Antibody Fv variants against a Planctomycetia glutaredoxin family protein

Target, a glutaredoxin family protein from Planctomycetia: MNVVIYTRNGCHLCEDAEALVRAHGLTPRMVDVDADAALCEQFNTCVPVVEIDGKIRFRGRVEPVLLRRLLQASGR

Starting antibody Fv: VH: QVQLVQSGAEVKKPGSSVKVSCKASGGTYNIDISSWVRQAPGQGLEYLGYIIPQIDIENYNEKFKGRVTITADKSTSTAYMELSSLRSEDTAVYYCAREFYNTPNPKAYVSVWGQGTMVTVSS VL: DVVMTQSPLSLPVTLGQPASISCRSSQSLLDVGGSNYLNWFQQRPGQSPRRLIYKASNRASGVPDRFSGSGSGTDFTLKISRVEAEDVGVYYCMQWLHLPWTFGQGTKLEIK

Here is the predicted structure of the unmutated complex.
């Protein structure tokens, strides 16, 4: 399972999303949207963005129950 | 506040199908979890399944897998539950129970049940 | 499936007296985030269920403070500090951590 979290410095929701994903035993790849002009334009108004296996699954707060539902649906 | 209105009572023959609707009104939400529960006369509650269209997931209780289909129409804020190959033991009140989040920061969480839809399957 | 066992199944109570309903889960409802995924519902006669308590101990909006929930893991309790006539109905616990979601058998609260 490939997890990408689009983040920026000072984003508390992004820190919470990372911690929750790691608590499920997953290692997310953290991508700073401010380091890429295209990403900054794409996601500037809404971080975190959580992509799982190439598909955006969450924008903003990652609700713990919704993440659990998604992981269960993928067989985890 | 959010209100749910379900479609009216139905009387069905065994082997047929029923589709119950559940329309939400009052409020604007970007995540909408639609779940369905039934209650046979004089009995407790039994979970059927749920759908979360915004993240493309669904789950059905294994007991009903293959007979239950849950769908949603975002443009009308309406969820549907279809139960096929009806049996007399499917006679029950069918409830939709929906949960709504209205922002990326879901400080407001709304959980509400519809009024129920009586489905009677006569043998 | 996770089995939810309520006790008692029938609860006659004198008006103004406390009531307590137990719910036991066959598996832990404590998630990695530290929350217990256990709800309590009230179903008044002829009505659809209404959520009273979510995540074991949080009162839902509009629920009187005489209702409280407690417990963690596998053992949970719903308490009504002083029973009122409007509290008549059936009370269900529900777990929503494990699929499929499952309910207790219900506890019918009646006024003596």
């Amino acid at each position: 399972m490939n997890v990408v979290i689009y983040t920026r410095n000072g984003c508390h929701l992004c820190e919470d999303a990372e911690a929750l994903v790691r608590a499920h035993g997953l290692t997310p790849r953290m991508v700073d949207v401010d380091a890429d002009a295209a990403l900054c334009e794409q996601f500037n108004t809404c971080v975190p963005v959580v992509e799982i296996d190439g598909k955006i699954r969450f924008r903003g707060r990652v609700e713990p129950v919704l993440l659990r539902r998604l992981l269960q649906a993928s067989g985890r | 506040q959010v209100q749910l209105v379900q479609s009216g009572a139905e009387v069905k023959k065994p082997g047929s199908s029923v589709k119950v609707s559940c329309k939400a009104s009052g409020g604007t939400y970007n995540i909408d979890i639609s779940s369905w529960v039934r209650q046979a006369p004089g009995q407790g509650l039994e979970y059927l399944g749920y759908i979360i269209p915004q993240i493309d997931i669904e789950n059905y209780n294994e007991k009903f897998k293959g007979r239950v289909t849950i769908t949603a129409d975002k443009s009308t804020s309406t969820a549907y539950m279809e139960l096929s190959s009806l049996r007399s033991e499917d006679t029950a009140v069918y409830y939709c129970a929906r949960e709504f989040y209205n922002t990326p920061n879901p400080k407001a969480y709304v959980s509400v049940w519809g009024q129920g839809t009586m489905v009677t399957v006569s043998s | 499936d996770v089995v939810m066992t309520q006790s008692p199944l029938s609860l006659p109570v004198t008006l103004g007296q406390p009531a307590s309903i137990s719910c036991r889960s066959s598996q832990s409802l404590l998630d990695v985030g530290g929350s217990n995924y256990l709800n309590w519902f009230q179903q008044r006669p002829g009505q659809s269920p209404r959520r009273l308590i979510y995540k074991a101990s949080n009162r839902a909006s509009g629920v009187p403070d005489r209702f409280s929930g407690s417990g963690s893991g596998t053992d949970f309790t719903l308490k009504i500090s002083r029973v009122e006539a409007e509290d008549v109905g059936v009370y269900y616990c529900m777990q929503w951590l494990h699929l499929p979601w499952t309910f207790g058998q219900g506890t019918k609260l009646e006024i003596k």

The site centers on a helical stretch of the target from Pro64 to Ala73, where nonpolar Val65, Leu66 and Leu70 sit among Arg68, Arg69 and Gln72. It also takes in the strand and loop from Lys55 to Glu63, and a helix bearing Ala23 and His24. Antibody residues carry the prefix H: for the heavy chain or L: for the light chain, and target residues have none. Numbering is sequential along each chain.

All structures and binding changes described here are computed from predicted interfaces, and none is measured. Each round compares one substitution with the template, the best design up to that point.

Q: What is the effect of isoleucine in place of L:Tyr37, in CDR-L1?

A: The calculation is indifferent, and the starting design remains the template. The tyrosine ring rests against Val65, while the shorter isoleucine keeps no steady contact with the target. That contact appears dispensable here, perhaps because L:Trp96 also covers Val65.

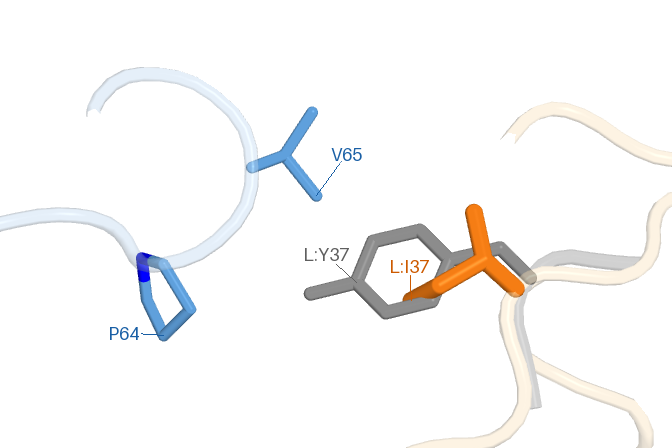
Isoleucine in place of L:Tyr37, with the old side chain gray, the new one orange, and target residues Pro64 and Val65 blue. Here and below, any dashes link polar atoms that lie close in one sampled model; the description keeps to bonds found in a majority of the models.

Q: How does glutamine in place of L:Leu97, in CDR-L3, fare?

A: It is neither favored nor disfavored, so leucine stays. Leucine lies against Arg68 and has a backbone hydrogen bond with Gln72. Glutamine keeps that bond and adds hydrogen bonding with Arg68. Elsewhere, L:Trp96 gains a backbone bond with Arg68 and H:Thr103 meets Glu63. The new bonds may only repay the cost of taking polar groups out of water.

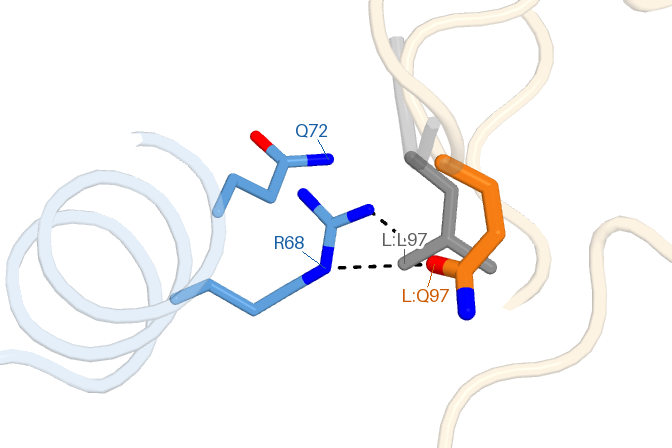
Glutamine in place of L:Leu97 near Arg68 and Gln72, with the old binder laid onto the new pose.

Q: What follows from phenylalanine in place of H:Pro104, in CDR-H3?

A: The calculation favors it, and this variant becomes the template. Proline only grazes Arg59, Gly60 and Arg61, whereas phenylalanine settles against Cys46, Arg59 and Gly60. Next door, H:Thr103 gains a hydrogen bond to the backbone of Arg59 and a backbone-to-backbone bond with Arg61. The larger ring probably fills open space, and removing proline may let the loop lie closer to the target.

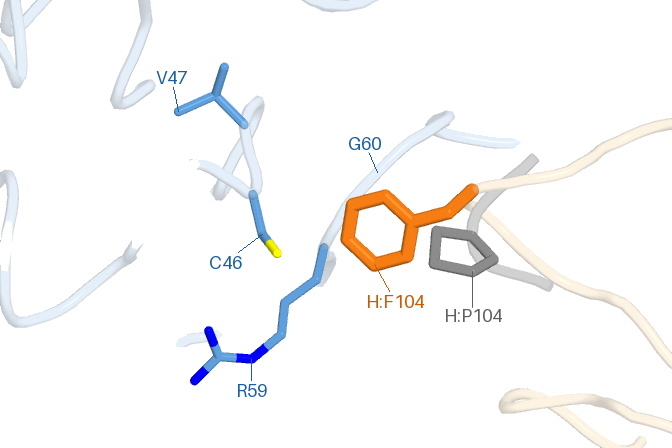
Phenylalanine in place of H:Pro104, with target residues Cys46, Val47, Arg59 and Gly60.

Q: What does aspartate in place of H:Lys107, also in CDR-H3, do?

A: Predicted binding stays about level, and the template keeps lysine. Neither residue holds a steady contact with the target, which likely explains why reversing the charge matters so little. A contact between H:Asp56 and Lys55 appears without evident benefit.

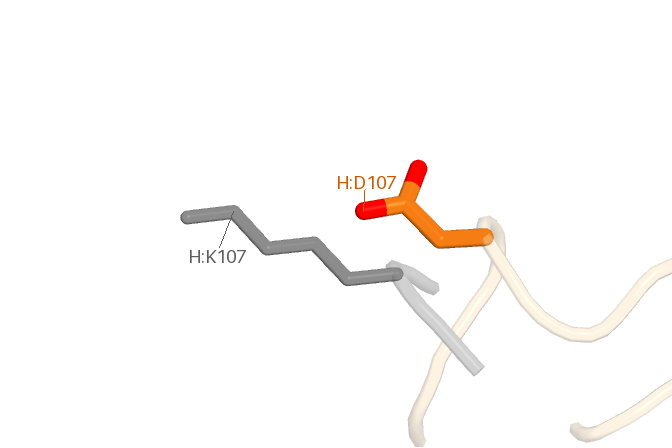
Aspartate in place of H:Lys107, with no target residue near enough to be drawn.

Q: How does the calculation treat isoleucine in place of L:Trp101, in CDR-L3?

A: It strongly favors the substitution, which is carried forward. Tryptophan presses against Arg69, while isoleucine hardly reaches it. Reduced contact does not itself explain so large a gain. One possibility is that the bulky indole crowds an arginine that other residues of both chains also engage.

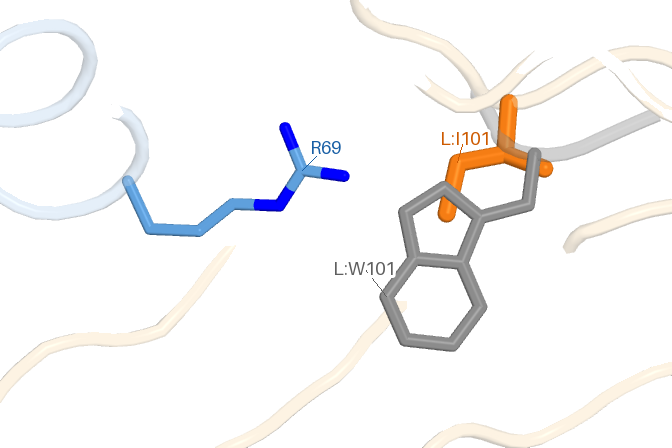
Isoleucine in place of L:Trp101, with the target's Arg69.

Q: What happens with aspartate in place of L:Gly33, in CDR-L1?

A: This substitution is favored and joins the template. Glycine has no lasting contact with the target, but aspartate reaches Pro64 at the start of the central helix. The benefit may come from that added surface or from a less flexible loop. No salt bridge appears, so there is no direct sign that the charge is responsible.

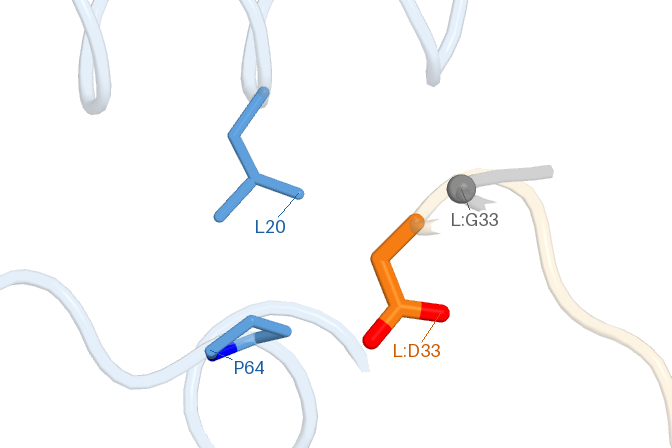
Aspartate in place of L:Gly33, with target residues Leu20 and Pro64.

Q: What is the result of proline in place of L:Trp96, in CDR-L3?

A: The calculation has no clear preference, and tryptophan is retained. Proline preserves the backbone hydrogen bond with Arg69 but gives up the contact with Val65. In addition, L:Asp33 leaves Pro64, L:Tyr37 leaves Val65, and L:Leu97 loses its backbone bond with Arg69. The contacts do not explain why these losses cost so little.

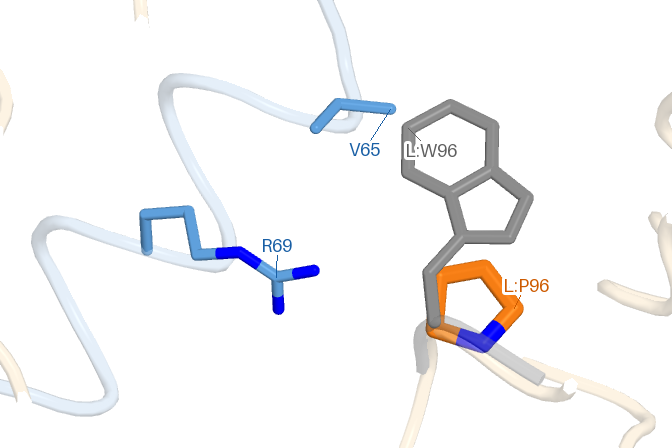
Proline in place of L:Trp96, with target residues Val65 and Arg69.

Q: How does histidine in place of H:Phe104, in CDR-H3, compare?

A: It comes out about even, so phenylalanine stays. Phenylalanine lies against Arg59 and Gly60, which the smaller, more polar histidine only brushes. Since proline also touches lightly yet ranks below phenylalanine, the earlier gain may owe more to having a flat ring, or to removing proline, than to close packing.

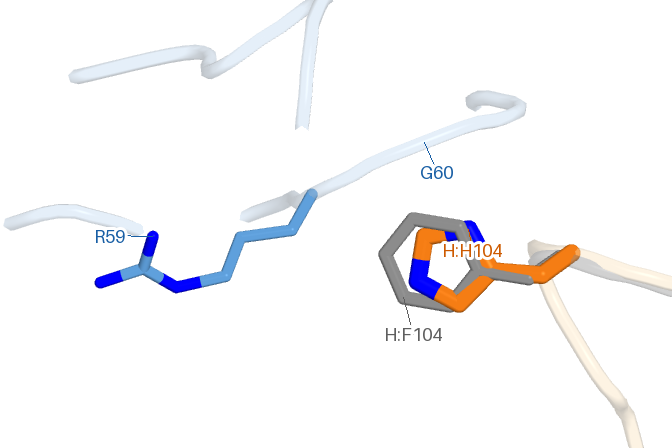
Histidine in place of H:Phe104, with target residues Arg59 and Gly60.

Q: What comes of leucine in place of H:Ile55, in CDR-H2?

A: Leucine is favored by the calculation and enters the template. Both isomers make a backbone hydrogen bond with Arg57 and sit against Phe58, so the gain involves no new partner. Leucine branches farther from the backbone, which may give a more comfortable fit along the target's strand.

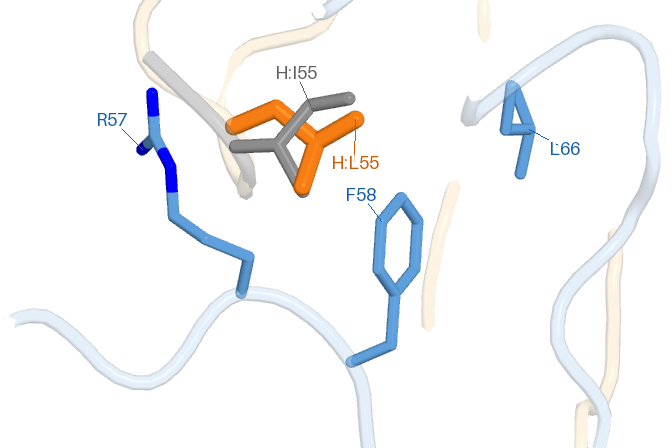
Leucine in place of H:Ile55, with target residues Arg57, Phe58 and Leu66.

Q: What is the effect of tryptophan in place of L:Leu99, in CDR-L3?

A: The calculation disfavors it, and the template is unchanged. Leucine rests on Gln72, while tryptophan makes only glancing contact despite its size. Nearby, L:Leu97 loses its contact with Arg68 and its backbone bond with Arg69. The large ring seems to disturb the way this loop sits on the helix.

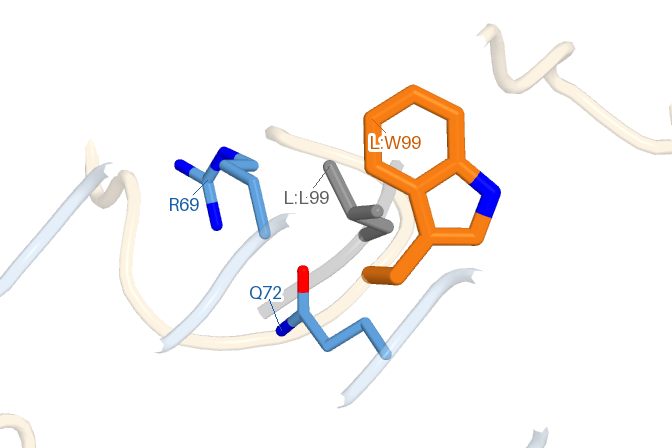
Tryptophan in place of L:Leu99, with target residues Arg69 and Gln72.

Q: How does tryptophan in place of L:Val32, in CDR-L1, fare?

A: It is disfavored, so valine remains. Valine fits against Ala23 and His24, and tryptophan extends this to Leu20. H:Thr103 also gains contact with Arg61, but L:Asp33 comes away from Pro64. Making room for the indole may displace the light-chain loop, at a cost greater than the extra surface repays.

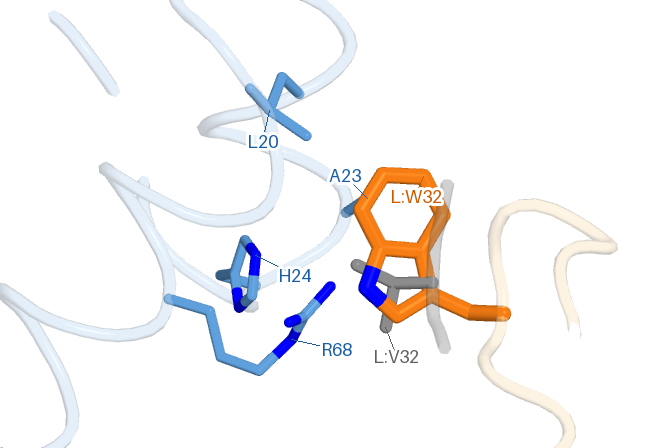
Tryptophan in place of L:Val32, with target residues Leu20, Ala23, His24 and Arg68.

Q: What does phenylalanine in place of H:Tyr101, in CDR-H3, do?

A: This round is a draw in the calculation, and tyrosine is kept. Both rings lie against Glu63 and Leu66, and phenylalanine also meets Val65. The shared ring probably does the work, with little net contribution from the hydroxyl.

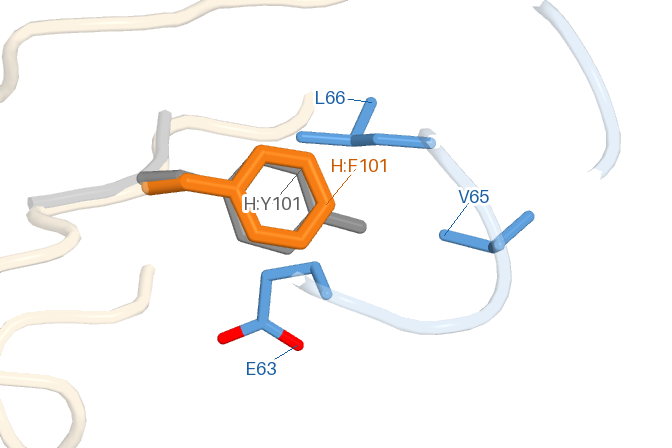
Phenylalanine in place of H:Tyr101, with target residues Glu63, Val65 and Leu66.

Q: What follows from glutamate in place of H:Pro106, in CDR-H3?

A: Computed binding hardly moves, and proline stays. Glutamate keeps proline's contact with Arg61 and adds a salt bridge to it, while H:Phe104 loses touch with Cys46. That loss may offset the bridge, and surface charge pairs often yield little because water already solvates both partners well.

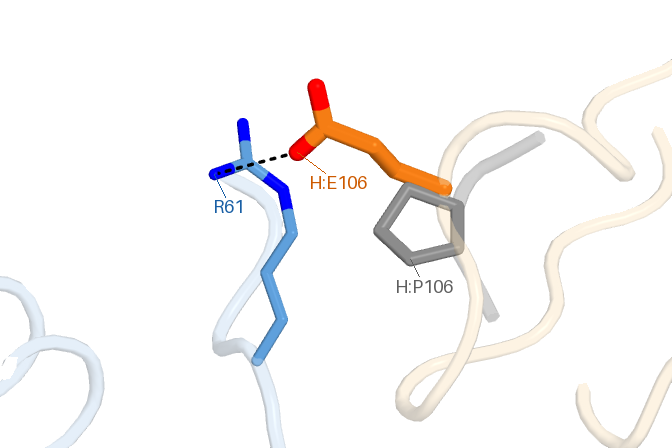
Glutamate in place of H:Pro106, with the target's Arg61.

Q: How does the calculation treat glutamine in place of H:Ile52, in CDR-H2?

A: It disfavors glutamine, and the template retains isoleucine. Isoleucine leans on Arg69, whereas glutamine leaves it and only skims Leu66. New contacts of H:Leu55 with Arg57 and L:Leu99 with Arg69 do not make up the difference. Arginine has a hydrocarbon stem beneath its charged tip, and a nonpolar neighbor may suit it better here than an amide.

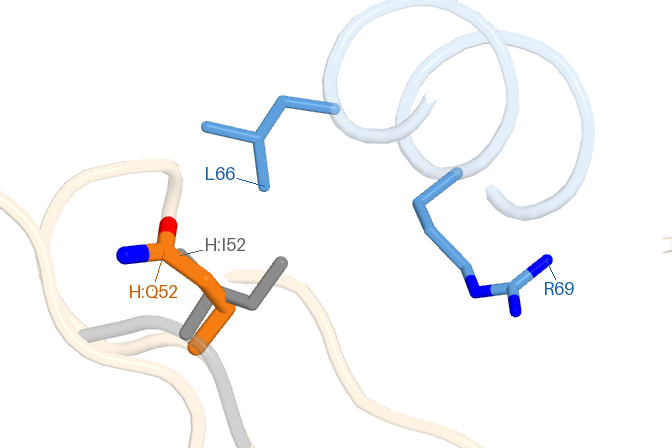
Glutamine in place of H:Ile52, with target residues Leu66 and Arg69.

Q: What happens when glutamine in place of L:Leu97 is tried on the current template?

A: Once again it is neither favored nor disfavored, and it is not adopted. Both residues touch Arg68 and have a backbone bond with Gln72, but glutamine trades the backbone bond with Arg69 for one with Arg68. That arginine also gains contact with L:Asp31 and L:Tyr37, and a backbone bond with L:Trp96. The two arrangements appear to be of similar worth.

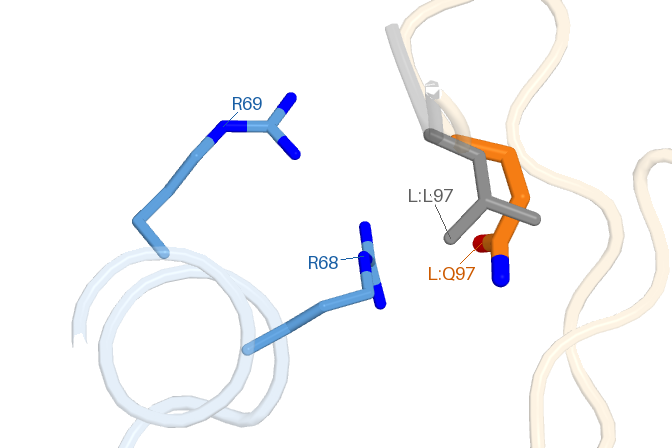
Glutamine in place of L:Leu97, with target residues Arg68 and Arg69.

Q: What is the result of valine in place of L:Leu99, in CDR-L3?

A: The calculation rates the two about equally, so leucine remains. Valine maintains the contact with Gln72. Taken with the tryptophan result, this suggests that a modest aliphatic side chain is enough and that much more bulk fits poorly.

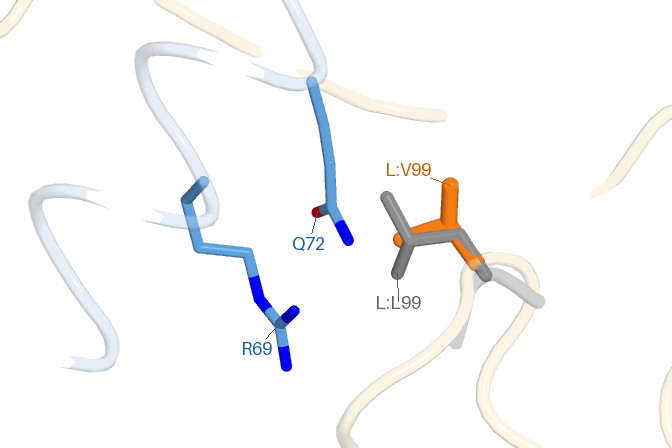
Valine in place of L:Leu99, with target residues Arg69 and Gln72.

Q: How does valine in place of H:Ile57, in CDR-H2, compare?

A: Predicted binding is much the same, and isoleucine stays. Isoleucine spans Arg69, Leu70 and Ala73. Valine, one carbon smaller, lets go of Arg69 but keeps the nonpolar partners, which may be the ones that matter at this position.

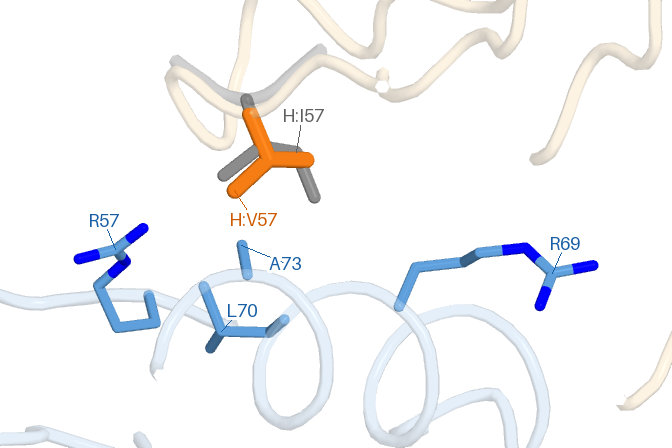
Valine in place of H:Ile57, with target residues Arg57, Arg69, Leu70 and Ala73.

Q: What comes of valine in place of L:Leu97, in CDR-L3?

A: The calculation is neutral, and the template keeps leucine. Valine loses the contact with Arg68 and the backbone bond with Arg69, retaining the backbone bond with Gln72. Every residue tried here shares that bond, which suggests that backbone placement counts for more than the side chain.

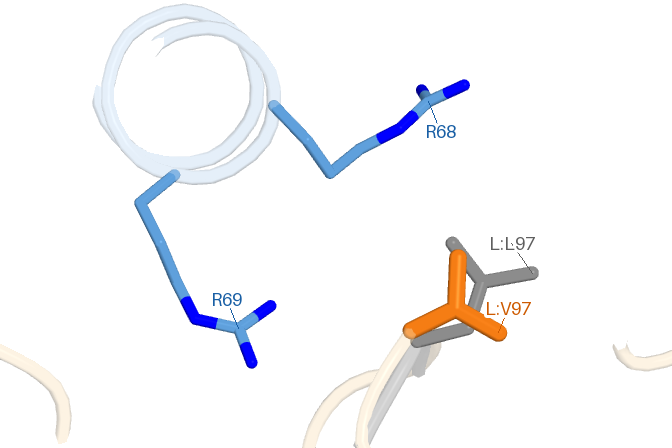
Valine in place of L:Leu97, with target residues Arg68 and Arg69.

The best design of the series carries H:Leu55, H:Phe104, L:Asp33 and L:Ile101. The calculation strongly favors it over the start, and its interface is predicted with confidence.

Final Fv: VH: QVQLVQSGAEVKKPGSSVKVSCKASGGTYNIDISSWVRQAPGQGLEYLGYIIPQLDIENYNEKFKGRVTITADKSTSTAYMELSSLRSEDTAVYYCAREFYNTFNPKAYVSVWGQGTMVTVSS VL: DVVMTQSPLSLPVTLGQPASISCRSSQSLLDVDGSNYLNWFQQRPGQSPRRLIYKASNRASGVPDRFSGSGSGTDFTLKISRVEAEDVGVYYCMQWLHLPITFGQGTKLEIK

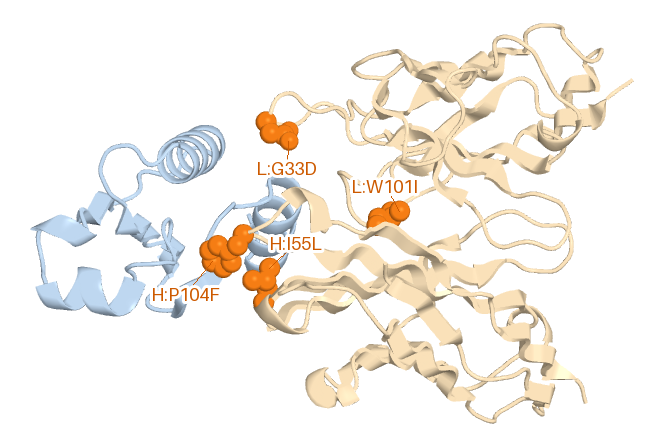
The whole final complex, with the target pale blue, the binder pale orange, and side chains that differ from the start as orange spheres.

Against this target, the predictions favor a largely nonpolar cradle for the central helix. H:Ile31, H:Ile33 and H:Tyr101 cover Leu66, while H:Tyr50, H:Ile52 and H:Ile57 surround Arg69. Isoleucine is preferred to glutamine at H:52, though valine serves at H:57 and phenylalanine at H:101. Along the adjoining strand and loop, they favor leucine at H:55 against Phe58 and an aromatic ring over proline at H:104, with H:Thr103 bonding to the target's backbone.

In the light chain, the largest predicted gain comes from isoleucine instead of tryptophan at L:101, beside Arg69, and aspartate is preferred to glycine at L:33, beside Pro64. L:Asp31 pairs with Arg68, and L:97 holds a backbone bond with Gln72 whichever of the tested side chains it carries. L:Tyr37 and L:Trp96 cover Val65, although each tolerates the smaller replacement tried. The predictions favor keeping L:32 and L:99 compact and aliphatic, avoiding tryptophan at both, and they give no clear reward for extra polar bonds to Arg61 or Arg68 from H:106 or L:97.